# Designing a nanobody against a Pinctada imbricata C1q domain-containing protein

The target is a C1q domain-containing protein from Pinctada imbricata.

Target sequence: MTRNLKAPSPIYFSATLSSTFITTKSSDILVYNNVITNKGNGYNPSNGTFVCPRDGTYLIAYSVLNKRQNTLHAYLRINGSDKIKAVARGDHTFTSAERVSIHELRKGDQVNVIVSEQGSQVFGYSFSNFAATYIPG

Starting nanobody, numbered sequentially along the chain: EVQLQESGGGLVQAGGSLRLSCAASGSTSNVLFVGWYRQAPGKQREVVAVILSSGQPLYVDSVKGRFTISRDNAKNTVYLQMNSLKPEDTAVYYCNVVDFITRELGEWGKGTLVTVSS

Predicted structure:
């Protein structure tokens, strides 16, 4: 007799930047403050951090839209370890970088997006986002 | 509504290869990704690879470099090429979709058994 008739409740979040974010230190956390959805309440828009609510595999995506002439380097940070690097080249136009990855996470794991360079400008108006979804199964 | 059917499993010696097929029928317009999963005896079902609607493949660490997920849009089929198979890859393999809107799975199929002998 199997009890696998009911899938676990979905966990997912999506957040964007409402206004341009300016980093104030090296390796600053990019705080995507504009929450679109937050099923499972794992994402904290006050500090830009997803705290994994349930063990599992998660599809995680982030994007940055660079509005500076200097190249911007971003990383997906998991429990303080920088993982999935994105590079948004600096020029006088807007340049974006996007990364999608899957990660096995445990409850309590912390995930955020960091930008290496102080003084970087990440364009808001919902062009830059951070999202994750639990992969059911 | 997408219906999926797995095939291609079998018995293979360690170090060998198999290609699994996941044939889809119905509409795929609302699919966030197609995933391959496996369930070994006494263990929970786990995702091993996904392919996004863009065609981008993603893998869990335990299969990266050994498994390749791909799609043939003309045949509406997603494949899992499994190389350098190990006894710990022995499992029933399933494919499934995740809905773009609800983030929920479709119905599970019967799966296809892969047995890797040492």
């Amino acid at each position: 007799m199997t009890r696998n008739l009911k899938a676990p409740s979905p966990i997912y979040f999506s957040a964007t930047l409402s206004s341009t974010f300016i980093t104030t230190k090296s390796s600053d956390i990019l705080v995507y403050n504009n929450v679109i959805t937050n099923k499972g309440n794992g994402y904290n828009p006050s500090n830009g951090t997803f705290v994994c609510p349930r063990d599992g595999t998660y599809l995680i995506a982030y994007s940055v839209l660079n509005k500076r002439q200097n190249t911007l380097h971003a990383y997906l940070r998991i429990n303080g370890s920088d993982k999935i690097k994105a590079v948004a080249r600096g020029d006088h136009t807007f340049t974006s970088a996007e990364r999608v990855s899957i990660h096995e996470l445990r409850k309590g794991d912390q995930v955020n997006v960091i930008v290496s360079e102080q003084g970087s400008q990440v364009f808001g108006y919902s062009f830059s986002n951070f999202a994750a979804t639990y992969i059911p199964g | 509504e997408v219906q999926l059917q797995e095939s291609g499993g079998g018995l293979v010696q360690a170090g060998g290869s198999l290609r699994l097929s996941c044939a889809a029928s119905g509409s795929t317009s609302n699919v966030l990704f197609v995933g391959w999963y496996r369930q070994a005896p006494g263990k929970q079902r786990e995702v091993v690879a996904v392919i996004l609607s863009s065609g981008q493949p993603l893998y869990v660490d335990s299969v990266k470099g050994r498994f390749t997920i791909s799609r043939d849009n003309a045949k509406n089929t997603v494949y899992l090429q499994m190389n350098s198979l190990k006894p710990e890859d022995t499992a029933v393999y399933y494919c499934n979709v995740v809905d773009f809107i609800t983030r929920e799975l479709g119905e599970w199929g019967k799966g296809t058994l892969v047995t890797v002998s040492s």

Every structure and binding change we discuss is a computer model's prediction rather than an observation.

## 1. T102→M + R103→Q

We begin in the nanobody's CDR3 loop with T102→M + R103→Q. T102 grazes the target's P10, while R103 lies against its Y12. By the model, this design is far less likely to bind, and it has no reliable placement on the target. Losing arginine's long, charged side chain beside an aromatic ring may matter, but so may the new methionine. The starting sequence remains our template, the design we build on.

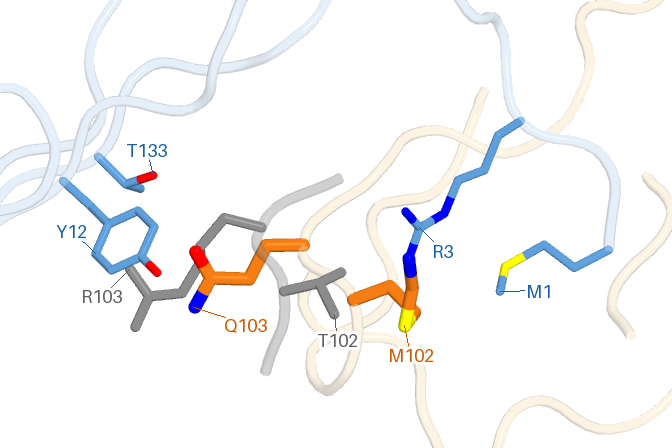
R103→Q + T102→M near target M1, R3, Y12 and T133, with old side chains gray, new ones orange and target residues blue. Dashes in these pictures mark polar contacts in a single prediction; a bond that most other predictions lack is treated as absent in the text.

## 2. Y59→M + V98→F

Now take Y59→M + V98→F. Y59, in CDR2, only brushes the target's I102, and V98, in CDR3, rests on its P136. The pair is predicted to strengthen binding, and both substitutions enter the template.

M59 stays peripheral, while F98 keeps the proline contact. Elsewhere, the binder's Q56 gains a hydrogen bond to the backbone of target V100, and its Y37 loses one to the backbone of target P136. Aromatic rings sit well against proline, so F98 plausibly helps, though we cannot separate the substitutions.

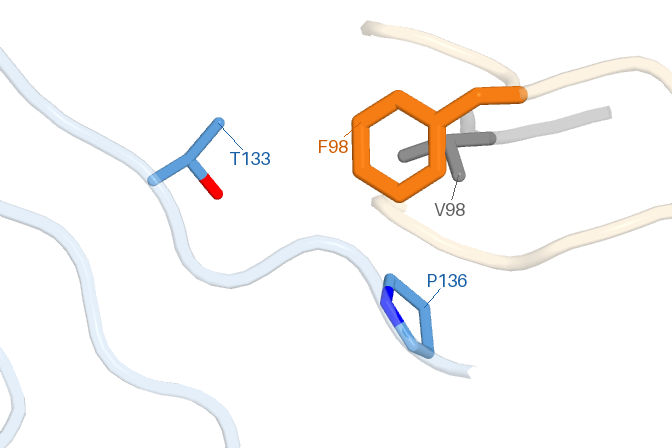
V98→F beside target T133 and P136.

## 3. Q56→M + L105→M

In Q56→M + L105→M, we replace the glutamine that bonds to the backbone of target V100 and a leucine that covers target P136 and G137. The predicted effect is negative, so we keep the template.

M56 leans on V100, but its side chain cannot supply that hydrogen bond, and M105 retains only P136. The binder's F33 and L52 also lose their packing on target L59 and V100, respectively. This general loosening may explain the decline.

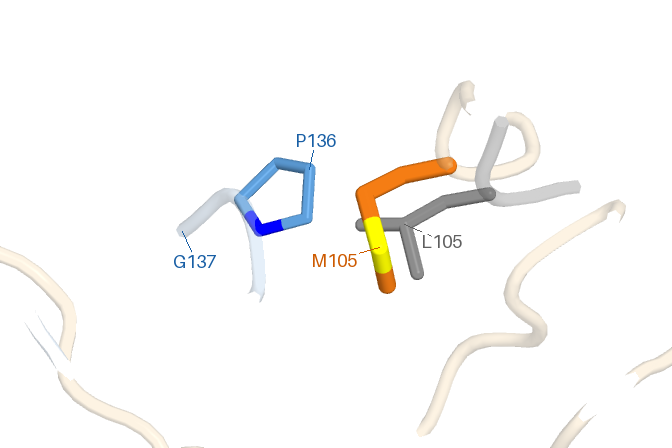
L105→M beside target P136 and G137.

## 4. M59→Y + F100→R

Next comes M59→Y + F100→R. M59 skims the target's I102, and the binder's F100 has no lasting contact. The design is more likely to bind, by the model, and becomes the template.

The restored tyrosine still only skims I102, and R100 finds no steady partner. However, the binder's Y37 now meets target I135, and F98 reaches target T133. The benefit may be indirect, since contacts at the substituted positions don't explain it.

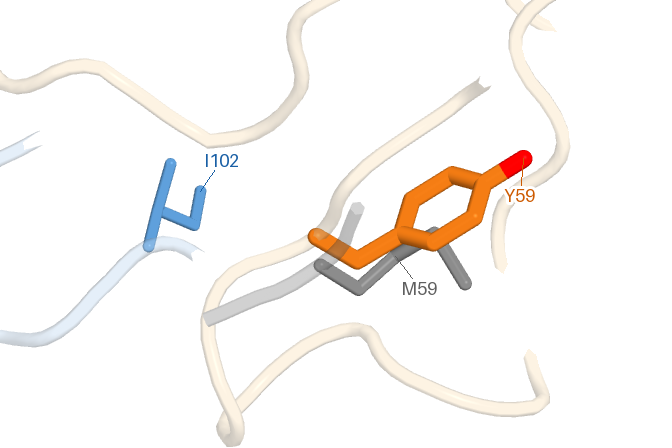
M59→Y beside target I102.

## 5. L58→G + L105→G

What happens with L58→G + L105→G? The first leucine spans the target's V100, S101 and I102, and the second sits on its P136. Predicted binding is essentially unchanged, and the template stays.

Both glycines make only faint contact, and the nanobody shifts. Its V47 and V50 settle onto target I102, with V50 also reaching target L59, while L52 and F98 leave target L59 and T133. The E104 of the target also separates from the binder's like-charged E46. Gains and losses seem to balance.

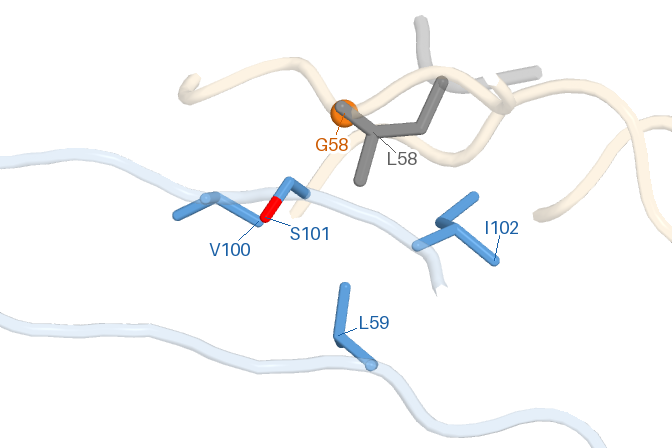
L58→G beside target L59, V100, S101 and I102.

## 6. Q56→E

Q56→E puts a negative charge on a residue that, in this template, only grazes the target's V100. The predicted effect is neutral, and we leave it behind. Glutamate makes the same glancing contact, suggesting that this edge of the interface has room for a charge but gains nothing from it.

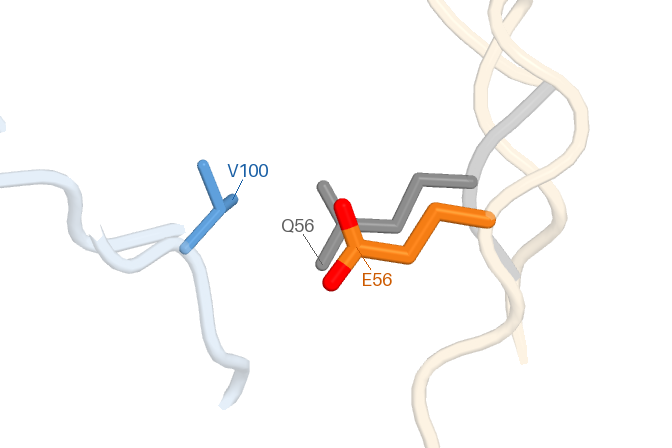
Q56→E beside target V100.

## 7. Y59→W + F98→S

Consider Y59→W + F98→S. Y59 is at the fringe of target I102, whereas F98 lies across target T133 and P136. These substitutions are predicted to weaken binding greatly, and neither is kept.

Tryptophan remains at the fringe, but serine loses steady contact altogether. A small, polar side chain probably leaves the proline uncovered, although a cost from tryptophan remains possible.

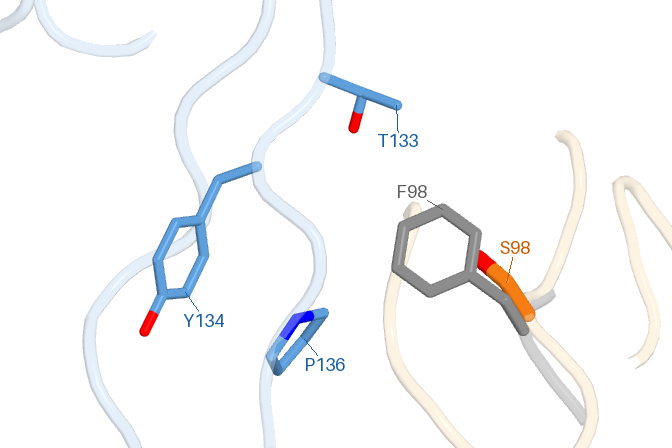
F98→S beside target T133, Y134 and P136.

## 8. F33→I + V50→T

We turn to F33→I + V50→T. F33, in CDR1, presses on the target's L59 and I135, while V50 lightly touches its I102 and I135. The predicted effect is strongly negative, so the template stands.

The model cannot place this design with confidence. Isoleucine offers less surface than phenylalanine, and threonine brings a hydroxyl into greasy surroundings. Either could spoil the fit.

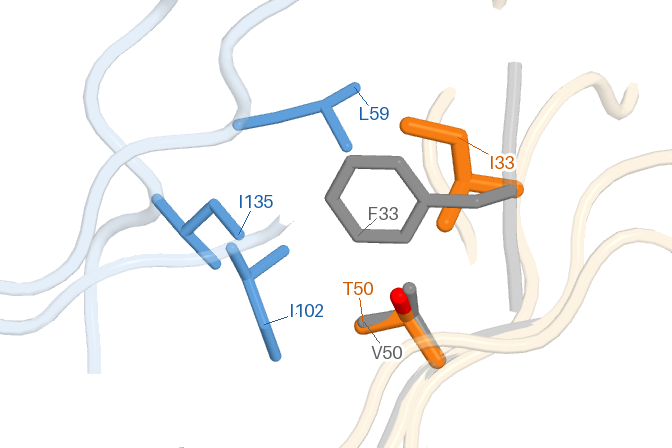
F33→I + V50→T, laid onto the template's pose, beside target L59, I102 and I135.

## 9. L58→G

Here is L58→G alone, removing the side chain that covers target V100, S101 and I102. By the model, the design is about as likely to bind as the template, which we retain.

Again the nanobody shifts, bringing its V47 and V50 onto target I102 and V50 onto target L59. Its V47 leaves target T57, its L52 leaves target L59, and its E46 moves away from target E104. Apparently, neighbors can compensate for a residue that looks well packed.

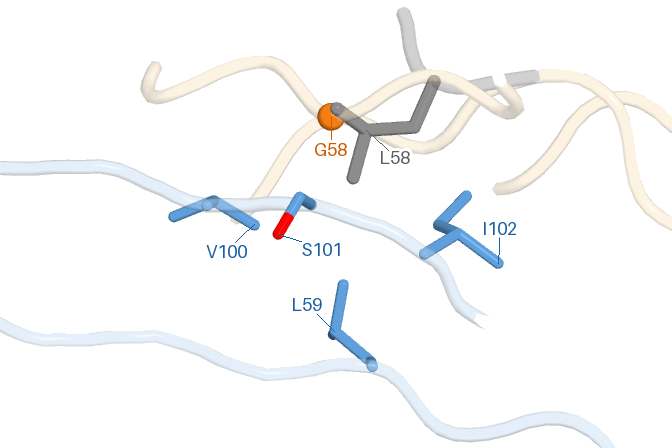
L58→G beside target L59, V100, S101 and I102.

## 10. L32→V + F33→E

L32→V + F33→E changes adjacent CDR1 residues. L32 brushes the target's L59, and F33 lies on both L59 and I135. This design is much less likely to bind, by the model, and we set it aside.

No dependable complex emerges. Burying glutamate's charge against leucine and isoleucine should be costly, making it the likelier culprit, though valine's share is unknown.

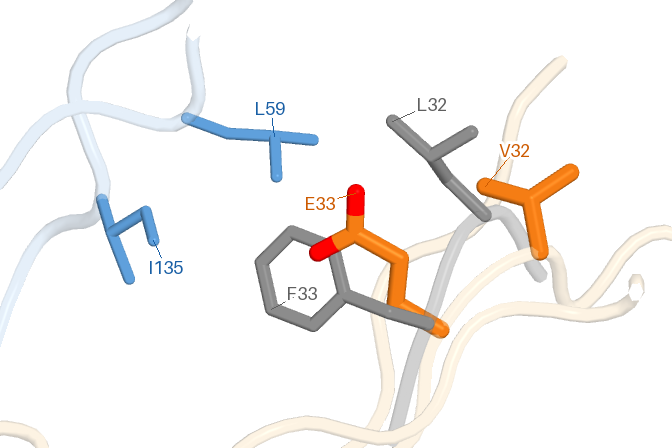
F33→E + L32→V, laid onto the template's pose, beside target L59 and I135.

## 11. F98→L + R103→K

Back in CDR3, we have F98→L + R103→K. F98 contacts target T133 and P136, and R103 contacts target Y12. Predicted binding holds about level, so the template is unchanged.

Leucine keeps P136 but gives up T133, which lysine picks up while staying on Y12. Preserving a sizeable nonpolar group at one position and a long, positive side chain at the other seems sufficient here.

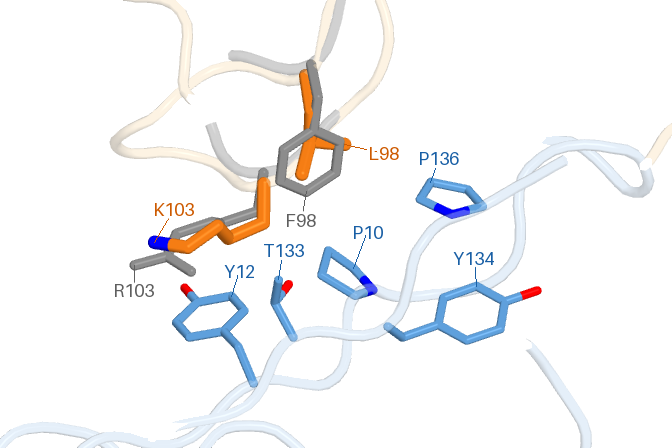
R103→K + F98→L near target P10, Y12, T133, Y134 and P136.

## 12. F98→Y + L105→F

With F98→Y + L105→F, we alter two residues that share the target's P136, with F98 also touching its T133. The predicted effect is large and negative, and we keep neither.

F105 sits on the proline, but Y98 comes off it and scarcely reaches T133. The binder's Y37 also loses target I135. The two rings may crowd each other, or the added hydroxyl may fit poorly.

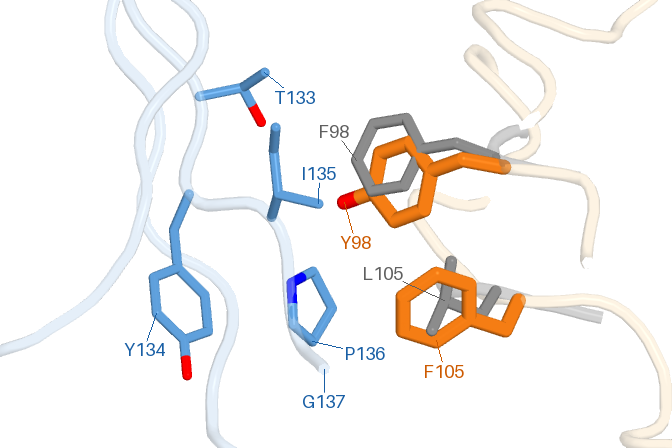
F98→Y + L105→F near target T133, Y134, I135, P136 and G137.

## 13. V50→F + L105→F

Now we pair V50→F + L105→F. V50 makes light contact with target I102 and I135, and L105 rests on target P136. The design is predicted to weaken binding sharply, leaving the template in place.

The model finds no convincing arrangement, and either ring may be too bulky. Both designs with F105 fare badly, but each carries another substitution, so that remains a suspicion.

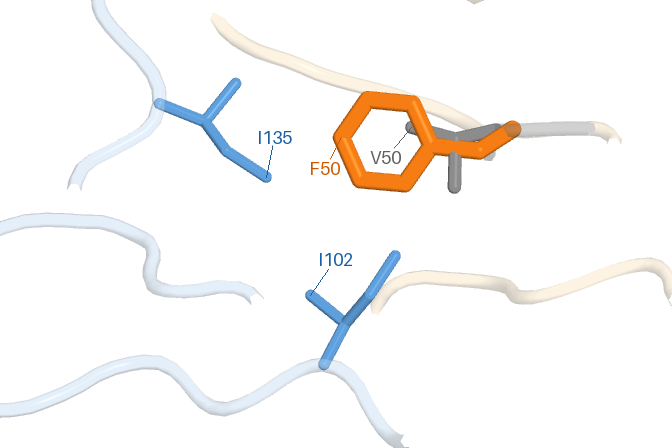
V50→F beside target I102 and I135.

## 14. L58→R + F98→L

Take L58→R + F98→L, where L58 covers target V100 through I102 and F98 covers target T133 and P136. By the model, binding becomes far less likely, and the template stays.

R58 lies on V100 and I102 and even hydrogen-bonds to V100's backbone, while L98 keeps only P136. The binder's V50 gains target I102, its L52 loses target L59, and its E46 parts from target E104. Since L98 was tolerated alongside K103, we suspect arginine's charge on a nonpolar surface, although that lysine may have masked a cost.

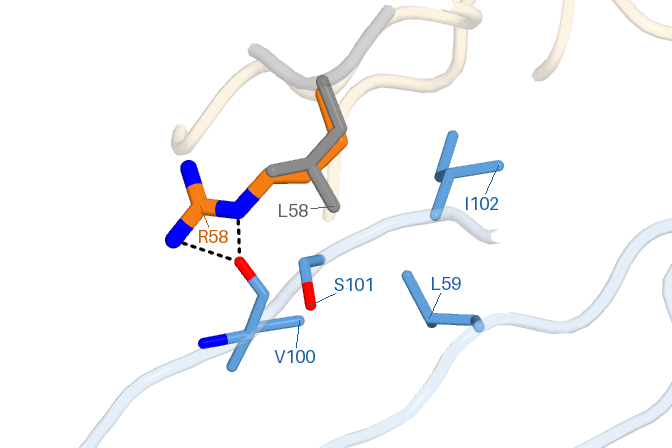
L58→R beside target L59, V100, S101 and I102.

## 15. L105→P

L105→P replaces the CDR3 leucine resting on the target's P136. The predicted effect is positive, and this design becomes the template.

Proline meets the same target residue, so no new contact explains the gain. Its compact ring may steady the loop while preserving nonpolar packing without crowding F98.

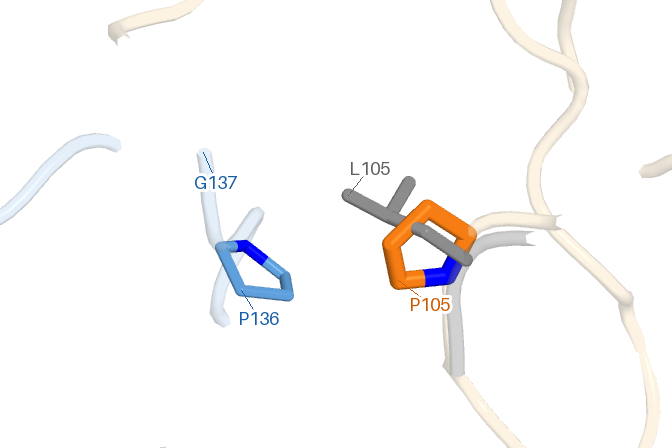
L105→P beside target P136 and G137.

## 16. L52→V + E104→M

In L52→V + E104→M, the binder's L52 starts against target L59 and V100, and the binder's E104 just reaches target P10. There is no clear change in predicted binding, so we retain the template.

The shorter valine only grazes L59, whereas methionine settles onto P10. Packing lost in one place may be recovered in the other.

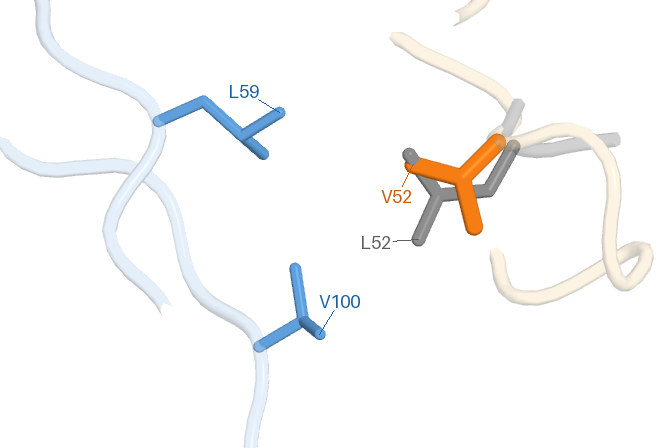
L52→V beside target L59 and V100.

## 17. V50→I + P105→M

We come to V50→I + P105→M. V50 brushes target I102, and P105 sits on target P136. The pair is predicted to weaken binding, and the template stands.

I50 packs against target I102 and I135, M105 keeps P136, and the binder's R45 gains a hydrogen bond to the backbone of target G137. Yet the binder's L32 and L52 lose target L59 and V100, respectively. Extra bulk may displace them, or the loop may miss proline's rigidity.

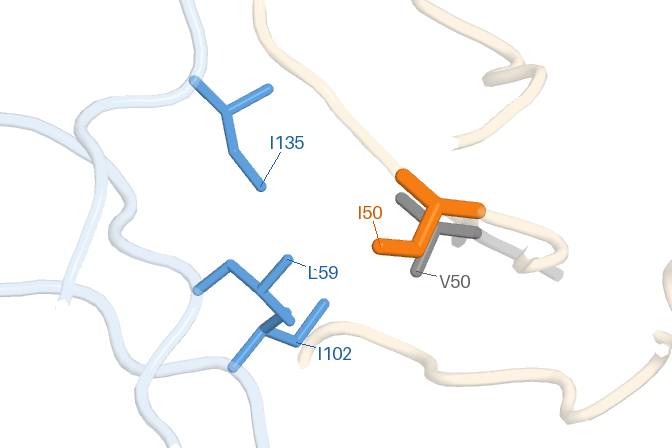
V50→I beside target L59, I102 and I135.

## What this target wants from a binder

The best design comes from step 15 and carries V98→F + F100→R + L105→P relative to the start. By the model, it is far more likely to bind than the starting nanobody, and its interface is confidently predicted.

Final sequence: EVQLQESGGGLVQAGGSLRLSCAASGSTSNVLFVGWYRQAPGKQREVVAVILSSGQPLYVDSVKGRFTISRDNAKNTVYLQMNSLKPEDTAVYYCNVFDRITREPGEWGKGTLVTVSS

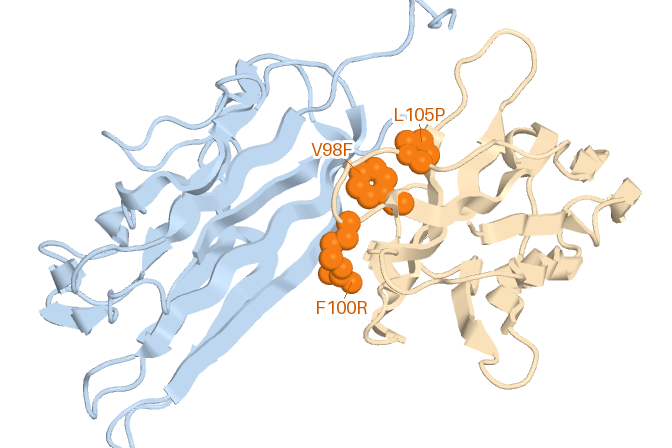
The final complex, with the target pale blue, the binder pale orange and side chains that differ from the start as orange spheres.

The predictions favor nonpolar cover for the target's L59, V100, I102 and I135. The binder's F33 appears central, supported by L32, L52 and framework residues Y37 and V47. Leucine at binder position 58 contributes contacts but can give way to glycine.

Around the target's P136, they favor a sizeable hydrophobic side chain at binder position 98, preferably phenylalanine, and proline at 105. Binder position 103 suits a long, positive residue beside target Y12 and T133, where the final arginine packs on the tyrosine and hydrogen-bonds to the threonine.

They argue against charge at binder positions 33 and 58, serine or tyrosine at 98, phenylalanine or methionine at 105, and replacing V50. These warnings all come from paired substitutions, so they are tentative. In these models, an added contact or hydrogen bond is no guarantee of improvement, because the surrounding packing can change with it.